The surface covered by this 77-residue minibinder combines an exposed strand, neighbouring helices and the loops around them, and carries both charged and hydrophobic side chains. It belongs to the mitochondrial 37S ribosomal protein S16 from Ceratobasidiaceae, of which the sequence may represent one domain.

Target sequence: MSVRLRLACHGQRNKPFYHVVAINVRKARDAKPIEKLGEYDPIPKPLPDNPNVTEKRITWDADRIQYWLGVGAQPSPTVARLLEMANLIPEGKLFKGTAKFREHNLARMTKNAPGPTSSQTPVS

Starting binder: MYKVRDKIKEFLKEQYGPEAEDGKIVHELRLGRPDILTFIWRNKKNPKKEATFIYDKKTGEILVRLEDKGKEYILKQ

Modelled complex:
Amino acid sequence: MSVRLRLACHGQRNKPFYHVVAINVRKARDAKPIEKLGEYDPIPKPLPDNPNVTEKRITWDADRIQYWLGVGAQPSPTVARLLEMANLIPEGKLFKGTAKFREHNLARMTKNAPGPTSSQTPVS
Amino acid sequence: MYKVRDKIKEFLKEQYGPEAEDGKIVHELRLGRPDILTFIWRNKKNPKKEATFIYDKKTGEILVRLEDKGKEYILKQ
């Protein structure tokens, strides 16, 4: 099963609006998504109880997202970043687009590029 | 995060009994406040039965408002 979690663009010109969806990448690109998991409005809106603060908000079904991640669905980098902010990434999973992935990759590159005393085996 | 949702589900069962299974929990993330997680439960058959849960990661407390009963609670992790 090759399921991805991504943002699907909806809404009007000048009023972008996205759905968070699960899709099967083996199907035609214009096929319907398997499931709508949430909505993301990228336009910051004033808070009802503090109109001096505007924020972007996401609403989504955490149980369904955990299900898809649990069966191995791959979130896009943008969705992965949002999931990390929401504490929805399962423990032990590392997805491209998250801060944890960047920290892990940077630490690995630093460890694998040691100082001048390190012996490396070059390829032919 | 799964512990928070489990606690929310247990509280809903205490307040609404089997009706807790007839609803859906929606999570809301405020991108400017990732330390706050909001969960909204609404009964599918009776949408006036609605509960809001606000979890503050810094304090470990969940503020609860039962909209149909007008009651508020504080739950601790």
């Amino acid at each position: 099963m090759s399921v991805r979690l991504r943002l699907a663009c909806h809404g009007q010109r000048n009023k972008p609006f996205y759905h968070v969806v699960a899709i099967n990448v083996r199907k035609a690109r214009d096929a319907k998504p398997i499931e709508k998991l949430g909505e993301y409005d990228p336009i910051p809106k004033p808070l009802p109880d503090n109109p001096n603060v505007t924020e972007k908000r996401i609403t989504w079904d955490a149980d369904r997202i955990q299900y898809w991640l649990g069966v191995g669905a791959q979130p896009s980098p943008t969705v992965a970043r949002l999931l990390e902010m929401a504490n929805l990434i399962p423990e032990g999973k590392l997805f491209k687009g998250t801060a944890k992935f960047r920290e892990h990759n940077l630490a690995r590159m630093t460890k694998n590029a040691p100082g001048p005393t390190s012996s490396q085996t070059p390829v032919s | 995060m799964y512990k928070v949702r489990d606690k929310i589900k247990e509280f809903l069962k205490e307040q609404y009994g089997p009706e807790a299974e007839d609803g859906k929990i929606v999570h809301e993330l405020r991108l400017g406040r990732p330390d706050i997680l909001t969960f909204i439960w609404r009964n599918k058959k009776n949408p006036k039965k609605e509960a809001t849960f606000i979890y503050d990661k810094k304090t470990g407390e969940i503020l609860v408002r039962l909209e149909d009963k007008g009651k508020e609670y504080i739950l601790k992790q």

At the start, the binder's first strand pairs with the target backbone at Ile58 and Trp60, and the following loop reaches target Lys56. The binder's first helix faces target Asp63 and Gln66. All structures and outcomes here are computed, so statements about binding describe predicted interface quality, untested by experiment. Each trial mutates the incumbent, the best binder so far, and is compared with it.

## Trial 1

The combination of p.Tyr2Asn, p.Val26Tyr and p.Arg30Asp is inferior by the score, and the model cannot place the binder reliably. Binder Tyr2 and Val26 only graze the target, whereas loop residue Arg30 lies against target Leu47 and Arg57 and forms a salt bridge with Glu55. Reversing that charge could contribute, but the three effects cannot be separated.

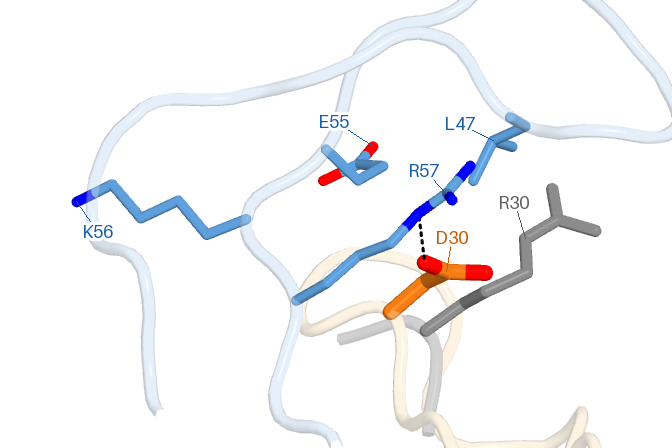
Close-up of p.Arg30Asp with target Leu47, Glu55, Lys56 and Arg57, showing the old side chain in gray, the new one in orange and target residues in blue. The close-ups each come from a single predicted structure, whose polar contacts are dashed; the text goes by what most predictions agree on, which may be fewer bonds.

## Trial 2

With p.Arg5Asn, p.Glu28Trp and p.Arg33Tyr, computed binding goes down. No dependable complex emerges. In the incumbent, helix residue Arg5 pairs with target Asp63 and hydrogen-bonds to Gln66, strand residue Glu28 rests on target Arg57 and Thr59, and loop residue Arg33 brushes target Glu55. Lost charge pairing and added bulk are both plausible causes.

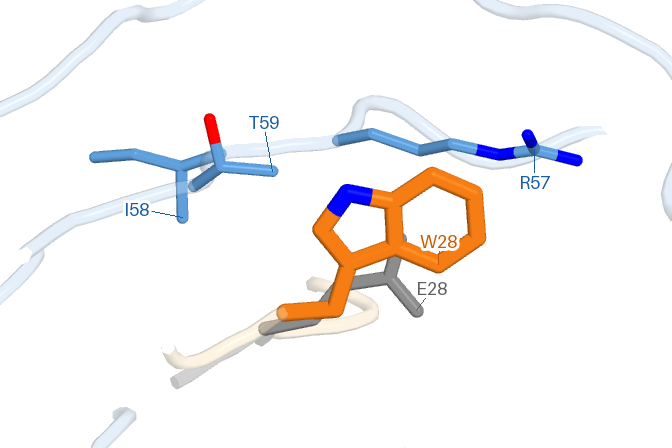
The p.Glu28Trp mutation beside target Arg57, Ile58 and Thr59.

## Trial 3

A binder carrying p.Arg5Leu, p.Lys24His and p.Leu31Tyr is predicted to bind more weakly, and its position is uncertain. The mutations remove the charges that pair with target Asp63 and Asp61. They also put a larger, partly polar ring where binder Leu31 nestles among target Tyr40, Lys56, Ile58, Leu82 and Met85. Any of these could matter.

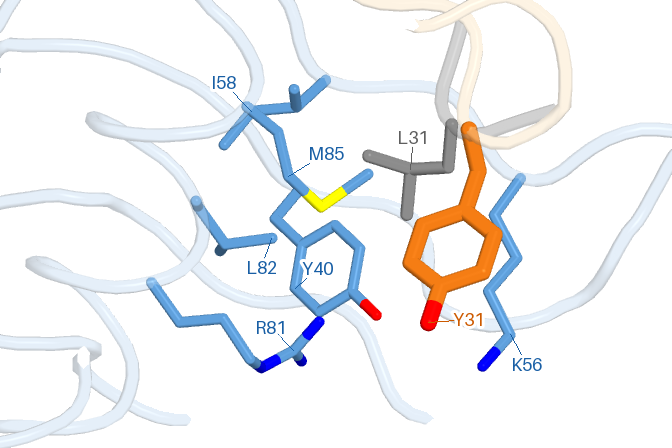
The p.Leu31Tyr mutation among target Tyr40, Lys56, Ile58, Arg81, Leu82 and Met85.

## Trial 4

On its own, p.Leu31Pro leaves computed binding about level, and the incumbent stays. Proline touches only target Lys56 and, lacking an amide hydrogen, gives up leucine's backbone hydrogen bond to it. Binder Arg30 also loses its salt bridge to target Glu55 and sits near the like-charged Arg57. The contacts do not explain why these losses cost so little, though a stiffer loop might compensate.

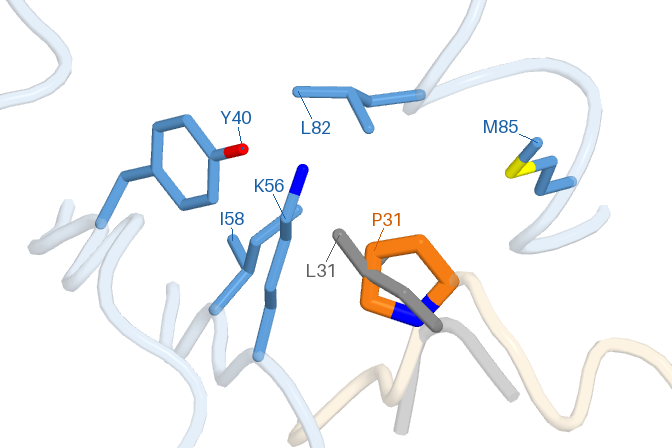
The p.Leu31Pro mutation with target Tyr40, Lys56, Ile58, Leu82 and Met85.

## Trial 5

Together, p.Leu29Met, p.Arg30Tyr and p.Leu31Pro are superior by the score, and all three enter the incumbent. On the binder strand, Met29 keeps the backbone pairing with target Ile58 and the contacts with Met85 and Ala86, and now also leans against Ile58. Binder Tyr30 covers target Leu47, Glu55 and Arg57 without a salt bridge, Pro31 touches target Lys56 and Leu82, and Arg33 settles against target Glu55.

Since proline alone is neutral, the gain probably involves one or both of its neighbours. Flexible methionine may fill the hydrophobic patch more fully, and tyrosine may remove the repulsion from target Arg57 that accompanies proline in trial 4.

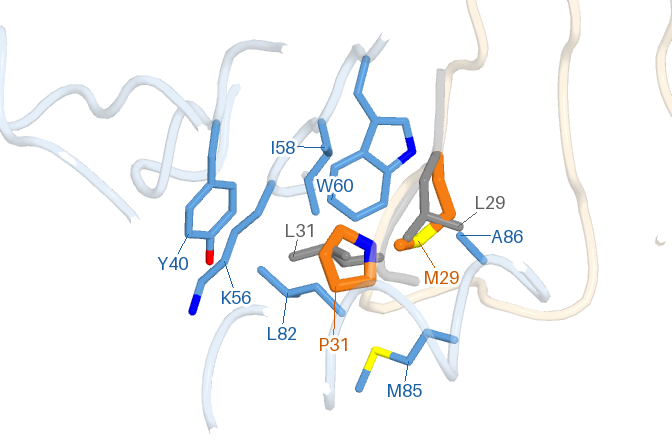
The p.Leu29Met and p.Leu31Pro mutations against target Tyr40, Lys56, Ile58, Trp60, Leu82, Met85 and Ala86.

## Trial 6

Computed binding drops sharply with p.Tyr2Lys, p.Pro31Ala and p.Arg33Gln, leaving no trustworthy arrangement of the chains. The replaced loop residues contact target Gln66, the Lys56 and Leu82 pair, and Glu55, respectively. Alanine may loosen the loop and glutamine removes a positive charge near an acid, but neither is tested alone.

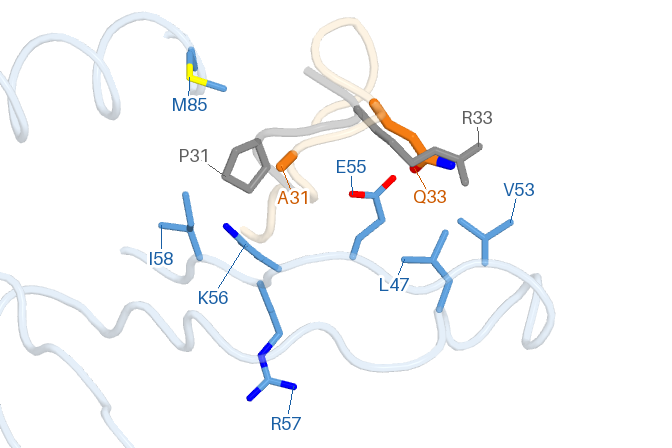
The p.Pro31Ala and p.Arg33Gln mutations near target Leu47, Val53, Glu55, Lys56, Arg57, Ile58 and Met85.

## Trial 7

The set p.Arg5Phe, p.His27Leu and p.Leu37Ile is roughly even by the score and is not retained. Binder Phe5 lies against target Ala62 and Asp63 without arginine's polar bonds. Leu27 keeps the backbone pairing with target Trp60 and reaches Leu88, but loses histidine's additional hydrogen bond to Trp60. On the second strand, Ile37 only skims target Ala86. Meanwhile, binder Tyr2 gains contact with target Leu88 and a hydrogen bond to its backbone, so gains may offset losses.

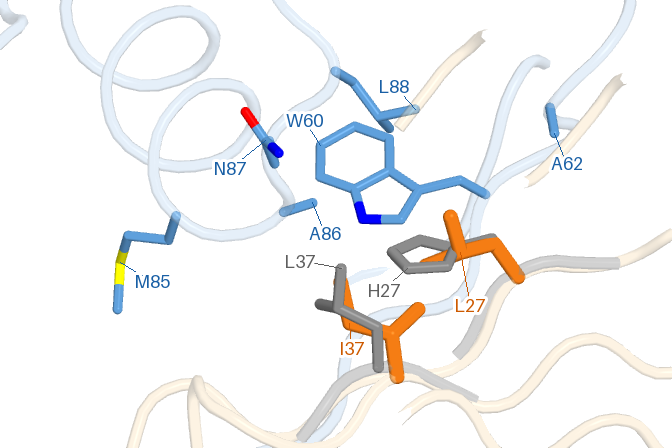
The p.His27Leu and p.Leu37Ile mutations with target Trp60, Ala62, Met85, Ala86, Asn87 and Leu88.

## Trial 8

The single mutation p.Arg33Tyr gives a binder predicted to bind more weakly. Tyrosine still touches target Glu55 and adds Val53, so wider contact is not enough. The likely cost is the positive charge near Glu55, even though the arginine forms no salt bridge there.

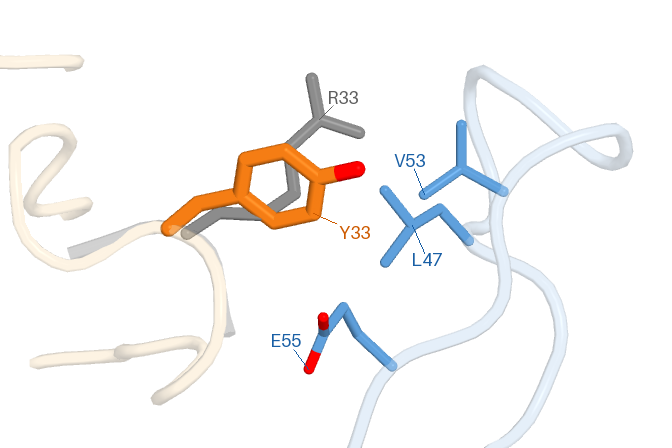
The p.Arg33Tyr mutation beside target Leu47, Val53 and Glu55.

## Trial 9

Combining p.Met1Ala, p.Arg5Lys and p.Met29Lys is far inferior by the score. The model finds no convincing placement. Alanine shortens the terminal residue that touches target Asn87 and Leu88, while Lys5 preserves the charge facing target Asp63. Lys29 is the main suspect, because it would bury a charge among target Ile58, Met85 and Ala86, though its effect is not isolated.

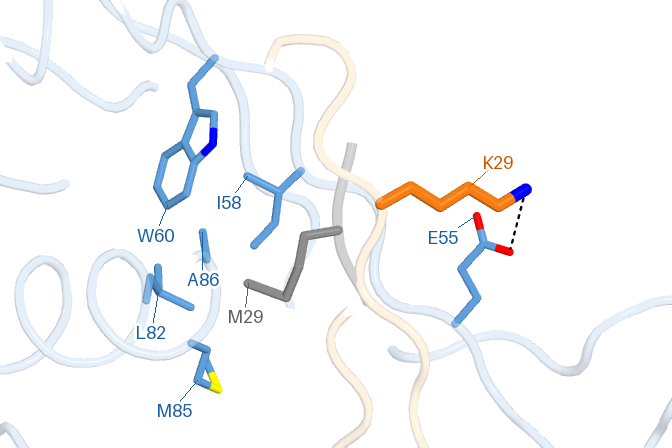
The p.Met29Lys mutation with target Glu55, Ile58, Trp60, Leu82, Met85 and Ala86.

## Trial 10

After p.Lys9Arg, p.Arg33His and p.Lys57Arg, computed binding falls steeply, and the complex is poorly defined. In the incumbent, helix residue Lys9 pairs with target Asp63, Arg33 touches target Glu55, and binder loop residue Lys57 hydrogen-bonds to target Asn87 and the Met85 backbone. Histidine largely removes the charge at position 33, but the contacts do not account for so large a fall from otherwise conservative changes.

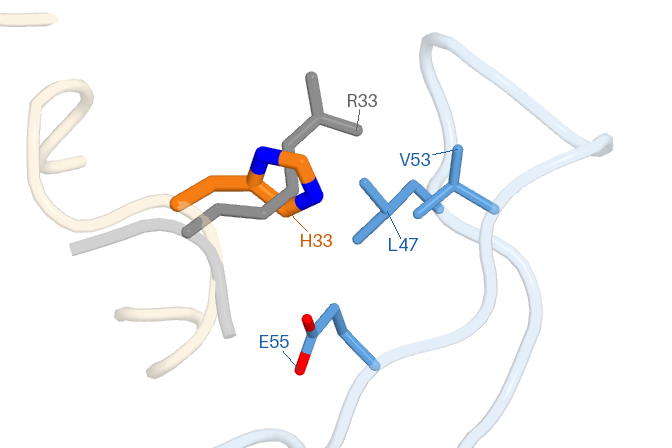
The p.Arg33His mutation near target Leu47, Val53 and Glu55.

## Trial 11

The variant with p.Tyr30Asp, p.Pro31Ala and p.Leu37Ser is inferior by the score. Binder Asp30 gains a salt bridge to target Arg57, and Ala31 restores the backbone hydrogen bond to target Lys56. However, Ala31 misses target Leu82, Ser37 lets go of target Ala86, and binder Lys57 loses its hydrogen bonds. Binder Glu28 also leaves target Arg57. The new polar bonds apparently cannot make up for these losses.

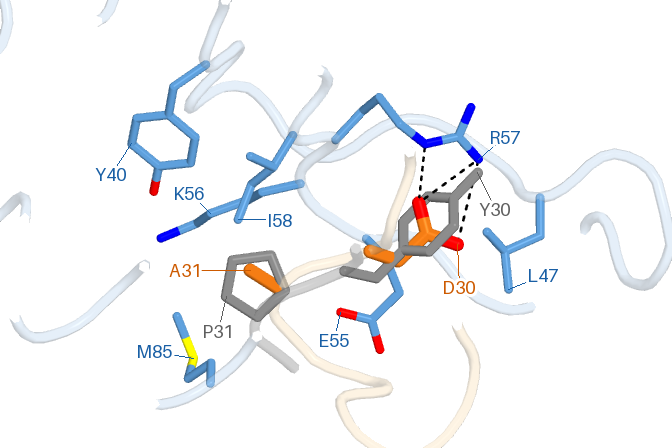
The p.Tyr30Asp and p.Pro31Ala mutations with target Tyr40, Leu47, Glu55, Lys56, Arg57, Ile58 and Met85.

## Trial 12

With p.His27Gln alone, the binder is predicted to bind much more tightly and becomes the incumbent. Glutamine keeps histidine's backbone pairing, additional hydrogen bond and close contact with target Trp60. Where histidine simply touches target Ala86, glutamine hydrogen-bonds to its backbone. The flexible amide seems well suited to linking the target's strand and helix.

Elsewhere, binder Met29 extends to target Leu82, and Tyr2 meets target Leu88 and bonds to its backbone. That tyrosine contact also appears in trial 7 without a net gain, so it may be only part of the explanation.

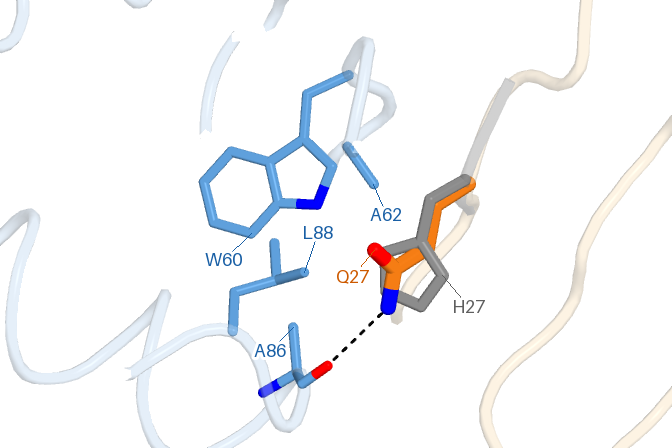
The p.His27Gln mutation with target Trp60, Ala62, Ala86 and Leu88.

## Trial 13

Computed binding goes down with p.Tyr2Phe, p.Pro34Ser and p.Asn46Asp. Binder Phe2 stays on target Gln66 but, lacking the hydroxyl, loses the bond to the Leu88 backbone and its contact with that residue. Loop residue Ser34 gives up proline's contact with target Met85, and Arg33 leaves target Glu55. Binder position 46 has no lasting contact in either form, which points toward the other two mutations without distinguishing them.

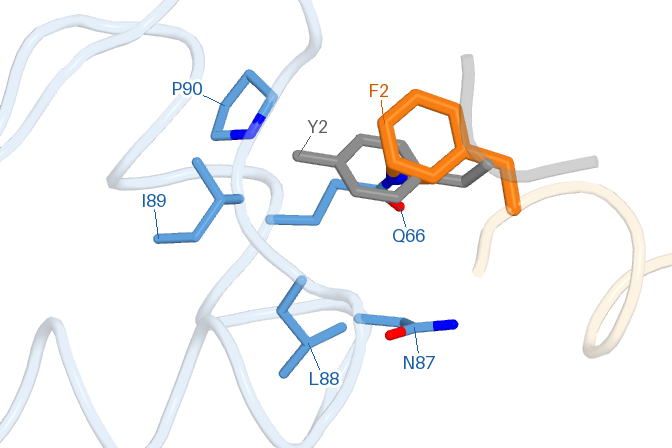
The p.Tyr2Phe mutation beside target Gln66, Asn87, Leu88, Ile89 and Pro90.

## Trial 14

Introducing p.Tyr2Ile, p.Gln27Leu and p.Tyr30Arg yields a binder predicted to bind more weakly. Binder Ile2 disengages from the target. Leu27 retains the strand pairing and touches target Leu88, but cannot make glutamine's side-chain hydrogen bonds to Trp60 and Ala86. Arg30 covers the same residues as tyrosine while bringing a positive charge close to target Arg57, as in trial 4. Each change could contribute.

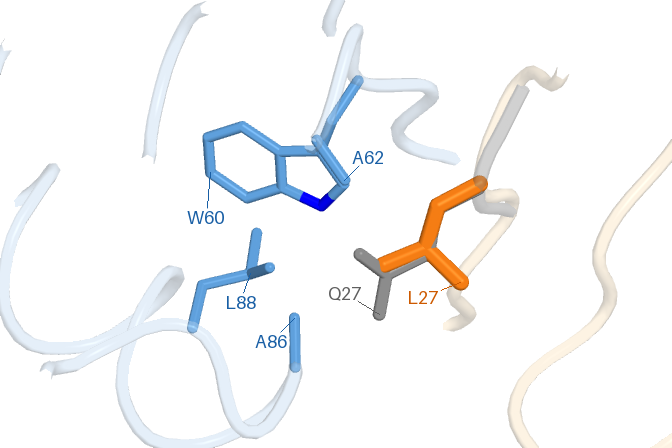
The p.Gln27Leu mutation with target Trp60, Ala62, Ala86 and Leu88.

## Trial 15

The trio p.Glu28Ile, p.Met29Glu and p.Tyr30Phe is markedly inferior by the score, with no reliable bound structure. Isoleucine removes the salt bridge that binder Glu28 now makes with target Arg57, and phenylalanine drops the Tyr30 hydroxyl. Glu29 would press a charge into the hydrophobic patch of target Ile58, Leu82, Met85 and Ala86. The parallel with trial 9 suggests that this patch rejects either charge, although both trials include other mutations.

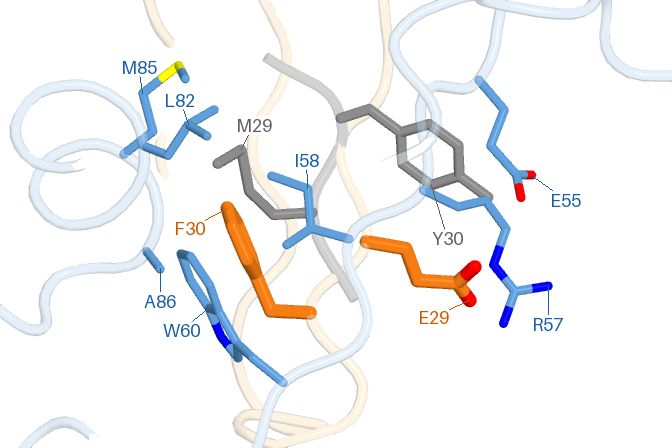
The p.Met29Glu and p.Tyr30Phe mutations with target Glu55, Arg57, Ile58, Trp60, Leu82, Met85 and Ala86.

## Trial 16

With p.Tyr2Glu, p.Val26Ala and p.Pro31Lys, computed binding declines. Binder Glu2 loses target Leu88 and only brushes Gln66, while Ala26 remains as peripheral as valine. Lys31 regains the backbone bond to target Lys56 and touches Tyr40, but neither it nor binder Met29 contacts target Leu82. As in trial 11, recovering that backbone bond does not appear to outweigh the contacts lost.

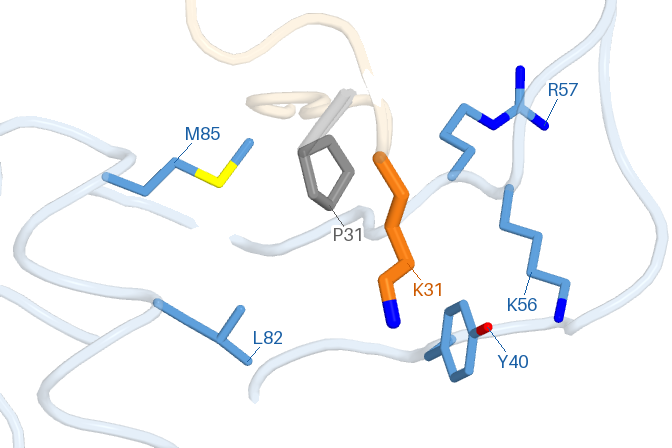
The p.Pro31Lys mutation with target Tyr40, Lys56, Arg57, Leu82 and Met85.

## Trial 17

The mutation p.Lys24Ile makes no clear difference by the score, so the incumbent stands. On the binder's first strand, Lys24 forms a salt bridge with target Asp61, whereas isoleucine makes no lasting contact. The bridge seems dispensable, perhaps because water competes for both charges.

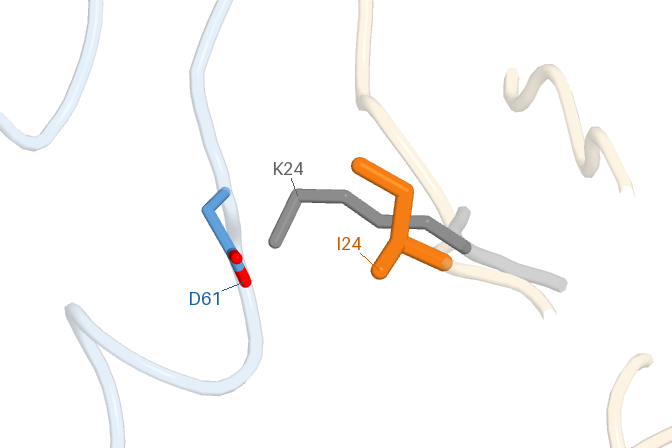
The p.Lys24Ile mutation beside target Asp61.

## The resulting binder

The best design comes from trial 12 and carries p.His27Gln, p.Leu29Met, p.Arg30Tyr and p.Leu31Pro. It is far superior to the start by the score, and its interface is predicted with confidence.

Final binder: MYKVRDKIKEFLKEQYGPEAEDGKIVQEMYPGRPDILTFIWRNKKNPKKEATFIYDKKTGEILVRLEDKGKEYILKQ

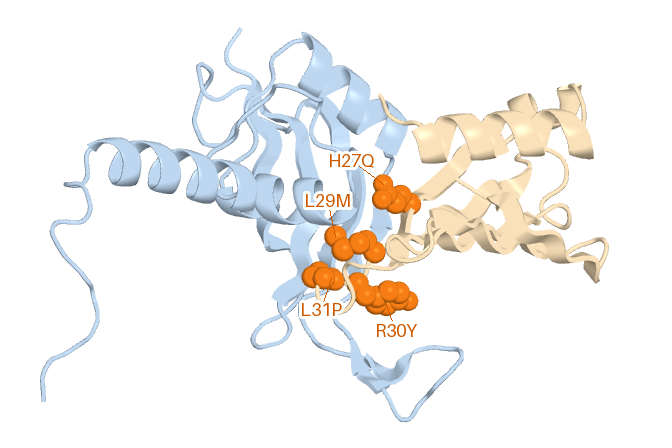
The whole final complex, with the target in pale blue, the binder in pale orange and the side chains that differ from the start as orange spheres.

## What this target wants

The predictions favor a binder strand paired with target Ile58 and Trp60, with side chains that also reach the helix bearing Leu82, Met85 and Ala86. The clearest preference is glutamine at binder position 27, which hydrogen-bonds to target Trp60 and the Ala86 backbone. Position 29 appears to need a hydrophobic side chain such as methionine, and variants with either charge there fare very poorly. In the following loop, the favored pairing is Tyr30, covering target Leu47, Glu55 and Arg57, with Pro31, whose benefit is not established on its own.

Around this core, the predictions favor arginine over tyrosine at binder position 33, near target Glu55. Evidence from combined mutations also supports keeping binder Tyr2 by the target Leu88 backbone, Glu28 opposite target Arg57, and Pro34 and Leu37 against target Met85 and Ala86. The binder's Lys24 bridge appears optional, and its Arg5 can be replaced in at least one combination without a net cost.

The changes to avoid are charge in the hydrophobic patch, a positive side chain crowding target Arg57, and the loss of helix contacts in exchange for an extra salt bridge or backbone bond.